# Nanobody changes against a Salinigranum Amphi-Trp domain-containing protein

A tryptophan on a beta strand was the most distinctive residue of this site on the Amphi-Trp domain-containing protein from Salinigranum. The site also included a tyrosine, a loop arginine and several glutamates. Nothing was measured in the lab: the structures were predicted, and each effect was judged by computation alone.

Target sequence: MTDTDLPDDDTQRLIDRVREELDARSDVERFEVRPADTPGVVATVEGDGGTEHYHVTLERHPDGETKLHWATLGEEPGN

Starting nanobody: QVQLQESGGGLVQAGGSLRLSCAASGNISSFNGVGWYRQAPGKERELVASIILRRFRNYADSVKGRFTISRDNAKNTVYLQMNSLKPEDTAVYYCAAGNVGSVDPLTLTESDYDYWGQGTQVTVSS

The predicted pose of the binder on its target:
């Protein structure tokens, strides 16, 4: 059994947290969240802005808090 | 190092409109969040509007339907269109940018924004 077939507990918790954040939004119609090839997860989001993909990781901050970090995959500057 | 500069504030009659601009030095697209905050005298600074990841827009309940946030990455500029202005909108308006950790509007905090402008006064007369 490989990590790509069955995510570890930390990755599953990140998946669940990202799903929860996206589910809270009324401007998101559909989404998928899956483990990334690197640390973190990839979220695919569909809605009024089209389809976009995000790499989401956990960051530890100096106060000991962990926070999500979202980066748009394949982003180009907008016009 | 990013520097933010607001413009477009001023005095306007109730029911009028203003458009605020926030010009950035440096590459504002390197941050996943931009937004507008405001502070009236004697009150805490509050979120007005934000864009997270060029997609997720958030508005305070008091401005929904009247204010619109937008960004133009080519011009390195963020805008706040303010329509149907009320005396209660009188405040100093601040532009902010940073890497926010959440797209859930209930968890956004000022501490996620690393760079802040100097502010621009908006005064709405009755």
């Amino acid at each position: 059994m490989t990590d790509t077939d069955l995510p570890d507990d930390d990755t599953q918790r990140l998946i669940d947290r990202v799903r929860e954040e996206l589910d809270a939004r009324s401007d998101v119609e559909r989404f998928e969240v899956r483990p990334a090839d690197t640390p973190g997860v990839v979220a695919t989001v569909e809605g009024d802005g089209g389809t976009e993909h995000y790499h989401v990781t956990l960051e530890r901050h100096p106060d000991g808090e962990t926070k999500l970090h979202w980066a748009t995959l394949g982003e180009e500057p907008g016009n | 190092q990013v520097q933010l500069q607001e413009s477009g504030g001023g005095l306007v009659q109730a029911g009028g409109s203003l458009r605020l601009s926030c010009a950035a030095s440096g590459n504002i697209s390197s941050f996943n969040g931009v937004g507008w905050y405001r502070q009236a005298p004697g009150k805490e600074r509050e979120l007005v509007a934000s864009i997270i990841l060029r997609r997720f827009r958030n508005y305070a309940d008091s401005v929904k339907g009247r204010f619109t946030i937008s960004r133009d990455n080519a011009k390195n500029t963020v805008y706040l269109q303010m329509n149907s202005l009320k005396p209660e909108d009188t405040a100093v308006y601040y532009c902010a940018a940073g890497n926010v950790g959440s797209v859930d509007p209930l968890t956004l905090t000022e501490s996620d924004y690393d760079y802040w402008g100097q502010g621009t006064q908006v005064t709405v007369s009755s």

Numbering is sequential along each chain and follows no antibody scheme. In the starting model, the binder's CDR2 placed L53 against target Y54 and W70, and F56 against target L22, R25, V28 and Y54. In CDR3, binder V103 rested on target R25 and W70. Each round made one change to the baseline, meaning the best design so far.

## Round 1: D104->I

D104->I in CDR3 left predicted binding about the same and was not kept. The aspartate had only grazed target E21 and A24, whereas the isoleucine lay against target E59, K67 and H69 in a shifted pose. Binder S102 gained contact with target H69 and A71, but binder V103 came off target W70, so gains and losses may have cancelled.

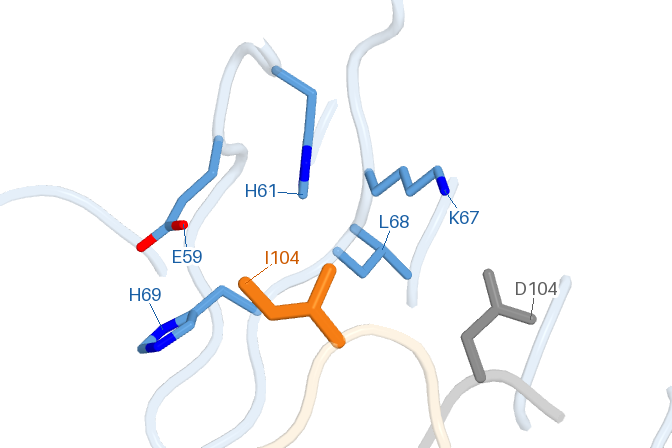
D104->I near target E59, K67 and H69, with the old binder laid onto the new pose, the old side chain gray, the new one orange and target residues blue. Each close-up shows one of several predicted models, with close polar atoms joined by dashes; only those that persist from model to model count as bonds in the text.

## Round 2: P105->G

The predicted effect of P105->G in CDR3 was positive, and this design became the baseline. The proline had made only glancing contact with target R25. The pose shifted, and the glycine formed a backbone-to-backbone hydrogen bond with target L68. Glycine is flexible and has the amide hydrogen that proline lacks, which probably helped the loop pair with the target strand.

Binder S102 gained a hydrogen bond to target H69, and binder R55 reached target G47 and D48. Binder V103 lost its packing against target W70.

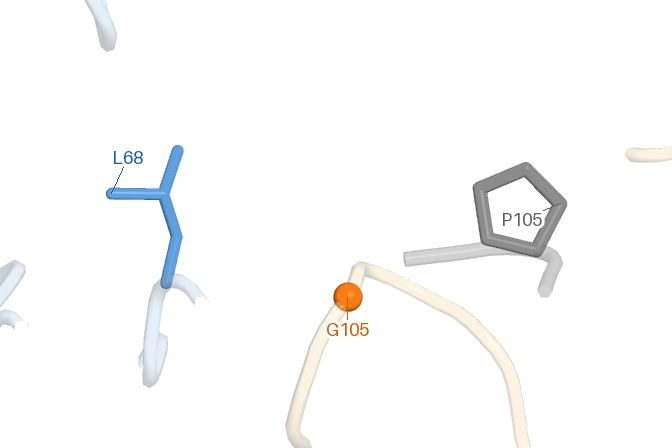
P105->G beside target L68, with the old binder laid onto the new pose.

## Round 3: V34->L

Predicted binding was stronger with V34->L in CDR1, which was carried forward. Neither side chain touched the target consistently, so the contacts did not explain the gain. The larger leucine may have improved packing within the nanobody.

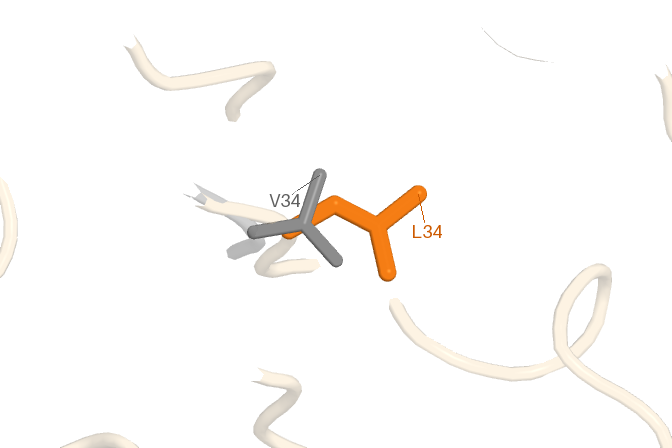
V34->L, with no target residue near enough to draw.

## Round 4: R55->N

R55->N in CDR2 had a neutral predicted effect, so the arginine stayed. It had lain against target V45 and G47, hydrogen-bonded to the backbone of D48 and G50, and formed a salt bridge with E52. The asparagine settled on target G47 and G49 and bonded to the backbone of G49 and G50. Binder R54 took over the bridge to target E52, which may have offset the lost charge.

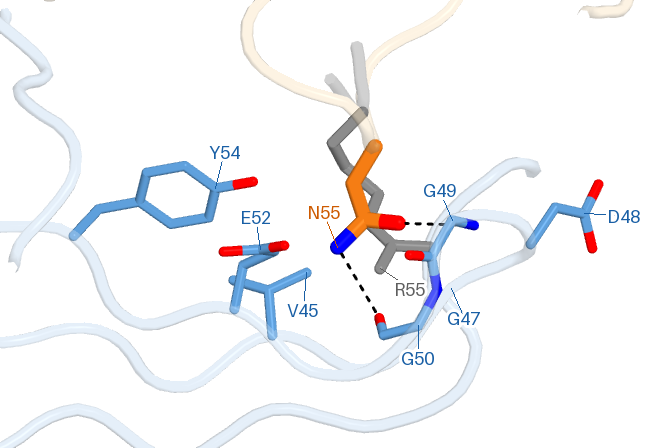
R55->N among target V45, G47, D48, G49, G50 and E52.

## Round 5: V103->P

With V103->P in CDR3, predicted binding was far weaker, and the change was dropped. The valine's backbone had been hydrogen-bonded to that of target W70, while the proline only brushed target E21 and L68. Binder S102 also lost its hold on target H69. Proline cannot donate a backbone hydrogen bond and restricts the chain's shape, so it probably disrupted the strand pairing.

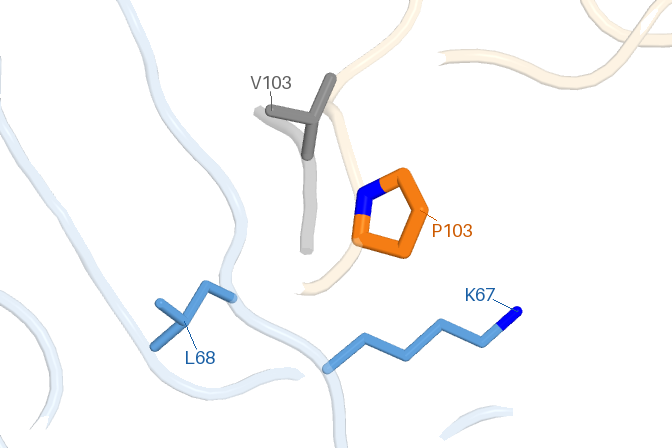
V103->P near target K67 and L68, with the old binder superposed on the new pose.

## Round 6: G101->S

G101->S in CDR3 made no appreciable difference to predicted binding, and the baseline stood. Both residues formed the same backbone hydrogen bond with target T72, which suggested that a small side chain fitted here without adding anything.

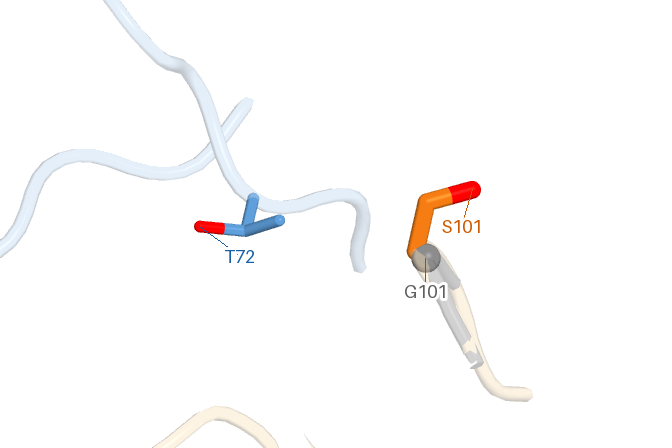
G101->S beside target T72.

## Round 7: L53->F

L53->F in CDR2 had a negative predicted effect and was set aside. The leucine had nestled against target Y54 and W70, with a hydrogen bond from its backbone to Y54. The phenylalanine touched target Y54 and T72 but lost that bond and the W70 contact. Its rigid ring was probably too bulky to sit against the target's aromatics as leucine had.

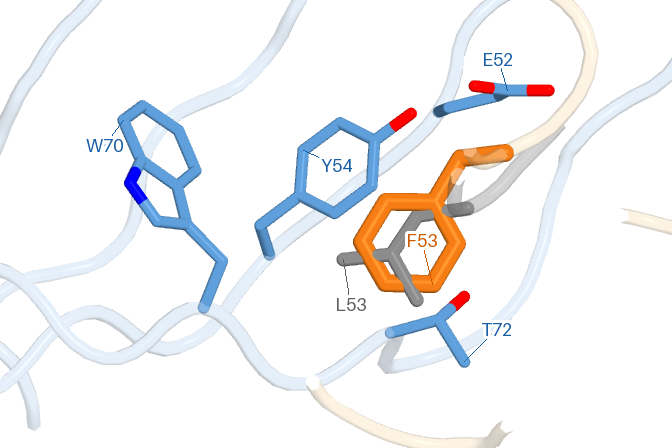
L53->F with target E52, Y54, W70 and T72.

## Round 8: R57->I

Predicted binding held steady after R57->I in CDR2, which was not adopted. Like the arginine, the isoleucine hydrogen-bonded to target R25 and D27 through its backbone, so the positive charge appeared dispensable.

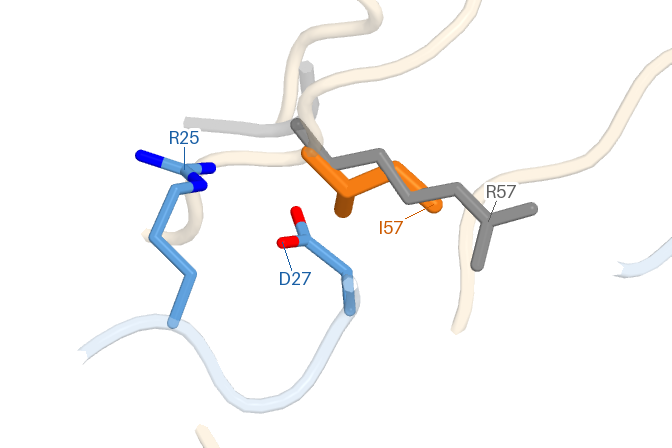
R57->I next to target R25 and D27.

## Round 9: R57->N

The predicted effect of R57->N was neutral, leaving the baseline in place. The binder's backbone bonds to target R25 and D27 survived with this small polar side chain too. Elsewhere, binder R54 gained a salt bridge with target E52, and binder R55 slipped off target G47.

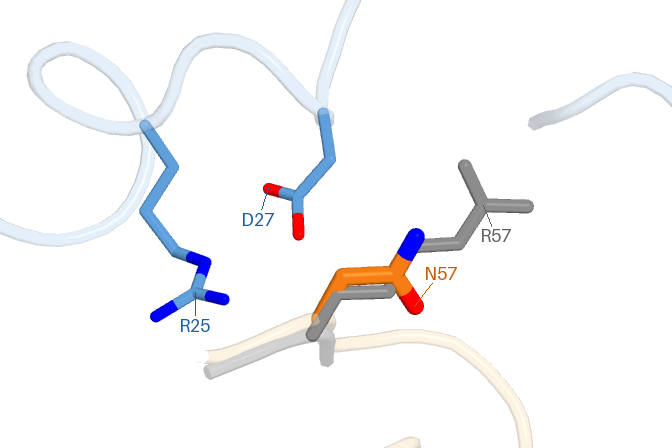
R57->N next to target R25 and D27.

## Round 10: L106->V

L106->V in CDR3 made predicted binding much weaker and was discarded. The leucine had spanned target R25 and W70, but the shorter valine reached only W70. Binder S102 lost contact with target A71, and binder D104 lost its hydrogen bond to target H69. New contacts from binder G101 to target H69 and binder D104 to target K67 apparently did not compensate. Leucine's reach may have helped seat the whole loop.

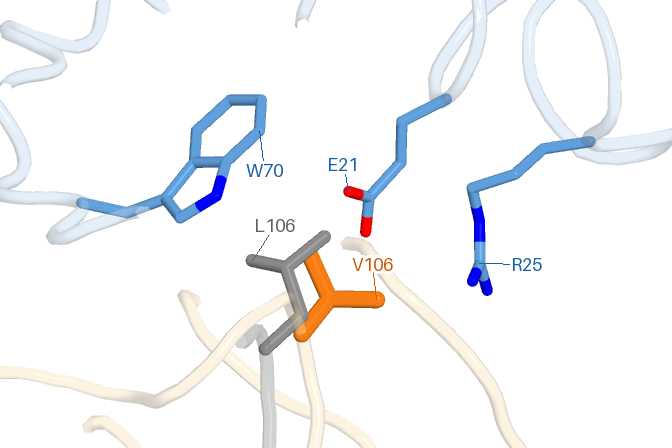
L106->V with target E21, R25 and W70.

## Round 11: S102->Y

For S102->Y in CDR3, the predicted effect was negative, so the serine was retained. The tyrosine still lay against target H69 and A71 but lacked the serine's hydrogen bond to H69. Its hydroxyl, much farther from the backbone, was probably out of position for that bond.

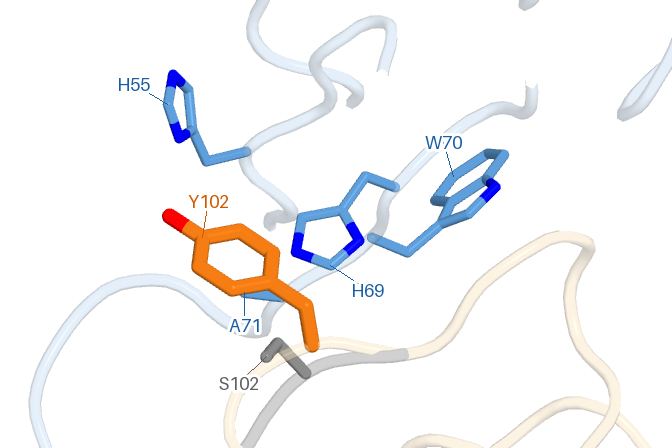
S102->Y near target H69, W70 and A71.

## Round 12: V103->R

V103->R weakened predicted binding and was not kept. The pose shifted, and this residue's backbone partner moved from target W70 to L68. Binder S102 and D104 lost their hydrogen bonds to target H69, with S102 bonding to target E59 instead. As with proline, losing the pairing with W70 was a likely cause, though the replacement bond may have limited the damage.

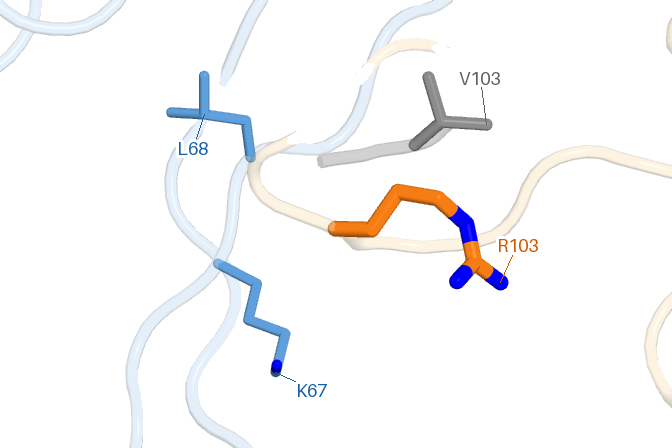
V103->R near target K67 and L68, with the old binder laid onto the new pose.

## Round 13: D104->S

Predicted binding was essentially unchanged by D104->S, and the aspartate remained. Its hydrogen bonds to target H61 and H69 gave way to a serine bond with target E59. Together with the isoleucine result on the starting design, this suggested a tolerant position with alternative partners in reach.

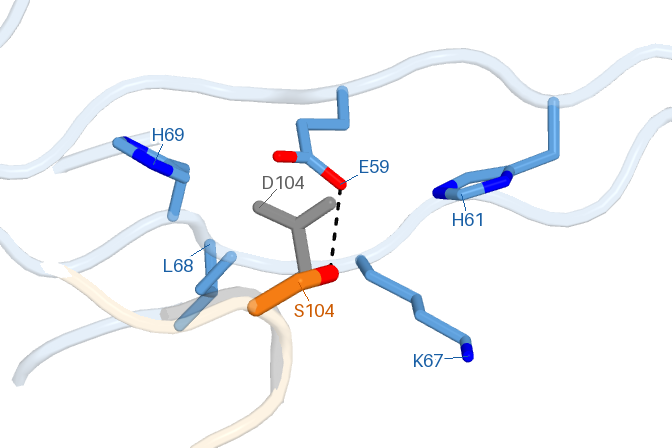
D104->S among target E59, H61 and H69.

## Round 14: L106->K

L106->K had a large negative predicted effect and was rejected. The leucine's contacts with target R25 and W70 disappeared, and the lysine found no stable partner. In the shifted pose, binder S102 and V103 returned to target E21, and binder L53 and R55 lost contacts as well. A positive charge was probably a poor substitute for a hydrophobic group beside the target's arginine.

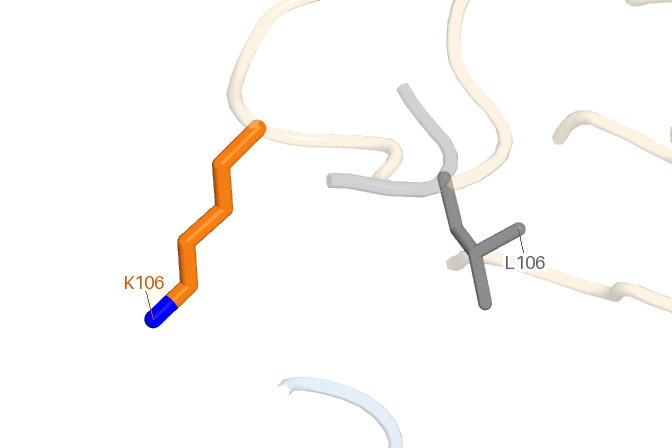
L106->K, with the old binder laid onto the new pose and no target residue close enough to draw.

## Round 15: R57->Y

R57->Y left predicted binding roughly level and was not carried forward. The backbone hydrogen bonds to target R25 and D27 persisted. Charged, aliphatic, polar and aromatic residues had all fared alike, as would be expected of a position working through its main chain.

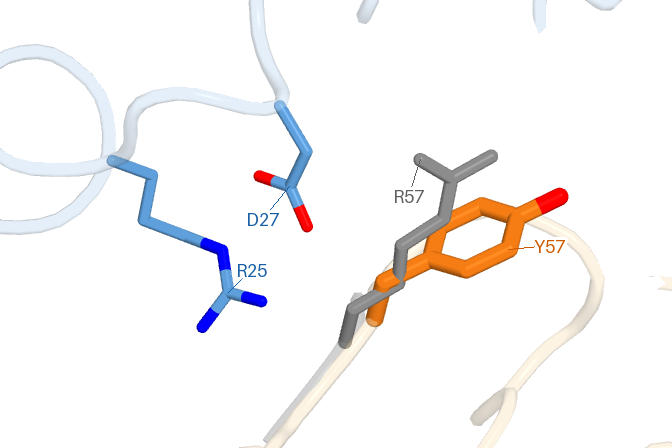
R57->Y next to target R25 and D27.

## Round 16: R55->L

R55->L strengthened predicted binding and entered the baseline. The leucine gave up the arginine's hydrogen bonds to target D48 and G50 and its salt bridge, and lay against target V45, G47 and E52. Binder R54 bridged to target E52 instead. That handover had also occurred with asparagine, without benefit, so leucine's nonpolar fit near target V45 was the likelier source of the gain.

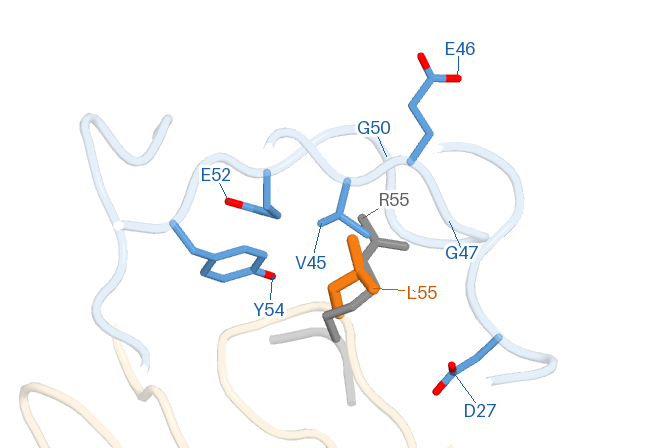
R55->L with target V45, G47, G50 and E52.

## The design with V34->L, R55->L and P105->G

The best design overall combined these changes. Its predicted binding was far stronger than that of the starting nanobody, and its interface was modelled with confidence.

Final nanobody: QVQLQESGGGLVQAGGSLRLSCAASGNISSFNGLGWYRQAPGKERELVASIILRLFRNYADSVKGRFTISRDNAKNTVYLQMNSLKPEDTAVYYCAAGNVGSVDGLTLTESDYDYWGQGTQVTVSS

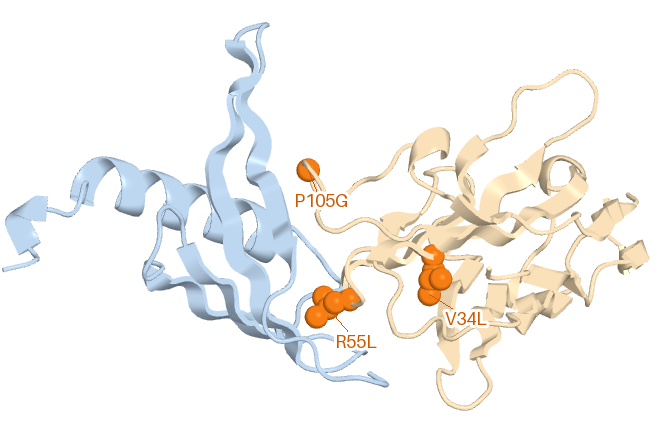
The final complex, with the target pale blue, the binder pale orange and side chains that differ from the start as orange spheres.

## What this target wants from a binder

The predictions favored a CDR3 that paired its backbone with the target's tryptophan-bearing strand, with binder V103 opposite target W70 and a flexible G105 opposite target L68. They also favored a small hydrogen-bonding serine at binder position 102 for target H69, and leucine at 106 against target W70.

In CDR2, they favored hydrophobic side chains of suitable size: L53 on target Y54 and W70, and L55 by target V45, with binder R54 available to pair with target E52. Binder F56 lay across target L22, V28, V45, Y54 and W70, and binder N58 bonded to target R25, though positions 54, 56 and 58 were never varied. Leucine was preferred to valine at binder position 34 despite having no steady target contact, while positions 57, 101 and 104 tolerated everything tried.

In the binder, the predictions argued against aromatic bulk at 53 or 102, proline at 103 or 105, arginine at 103, and a shorter or positively charged side chain at 106.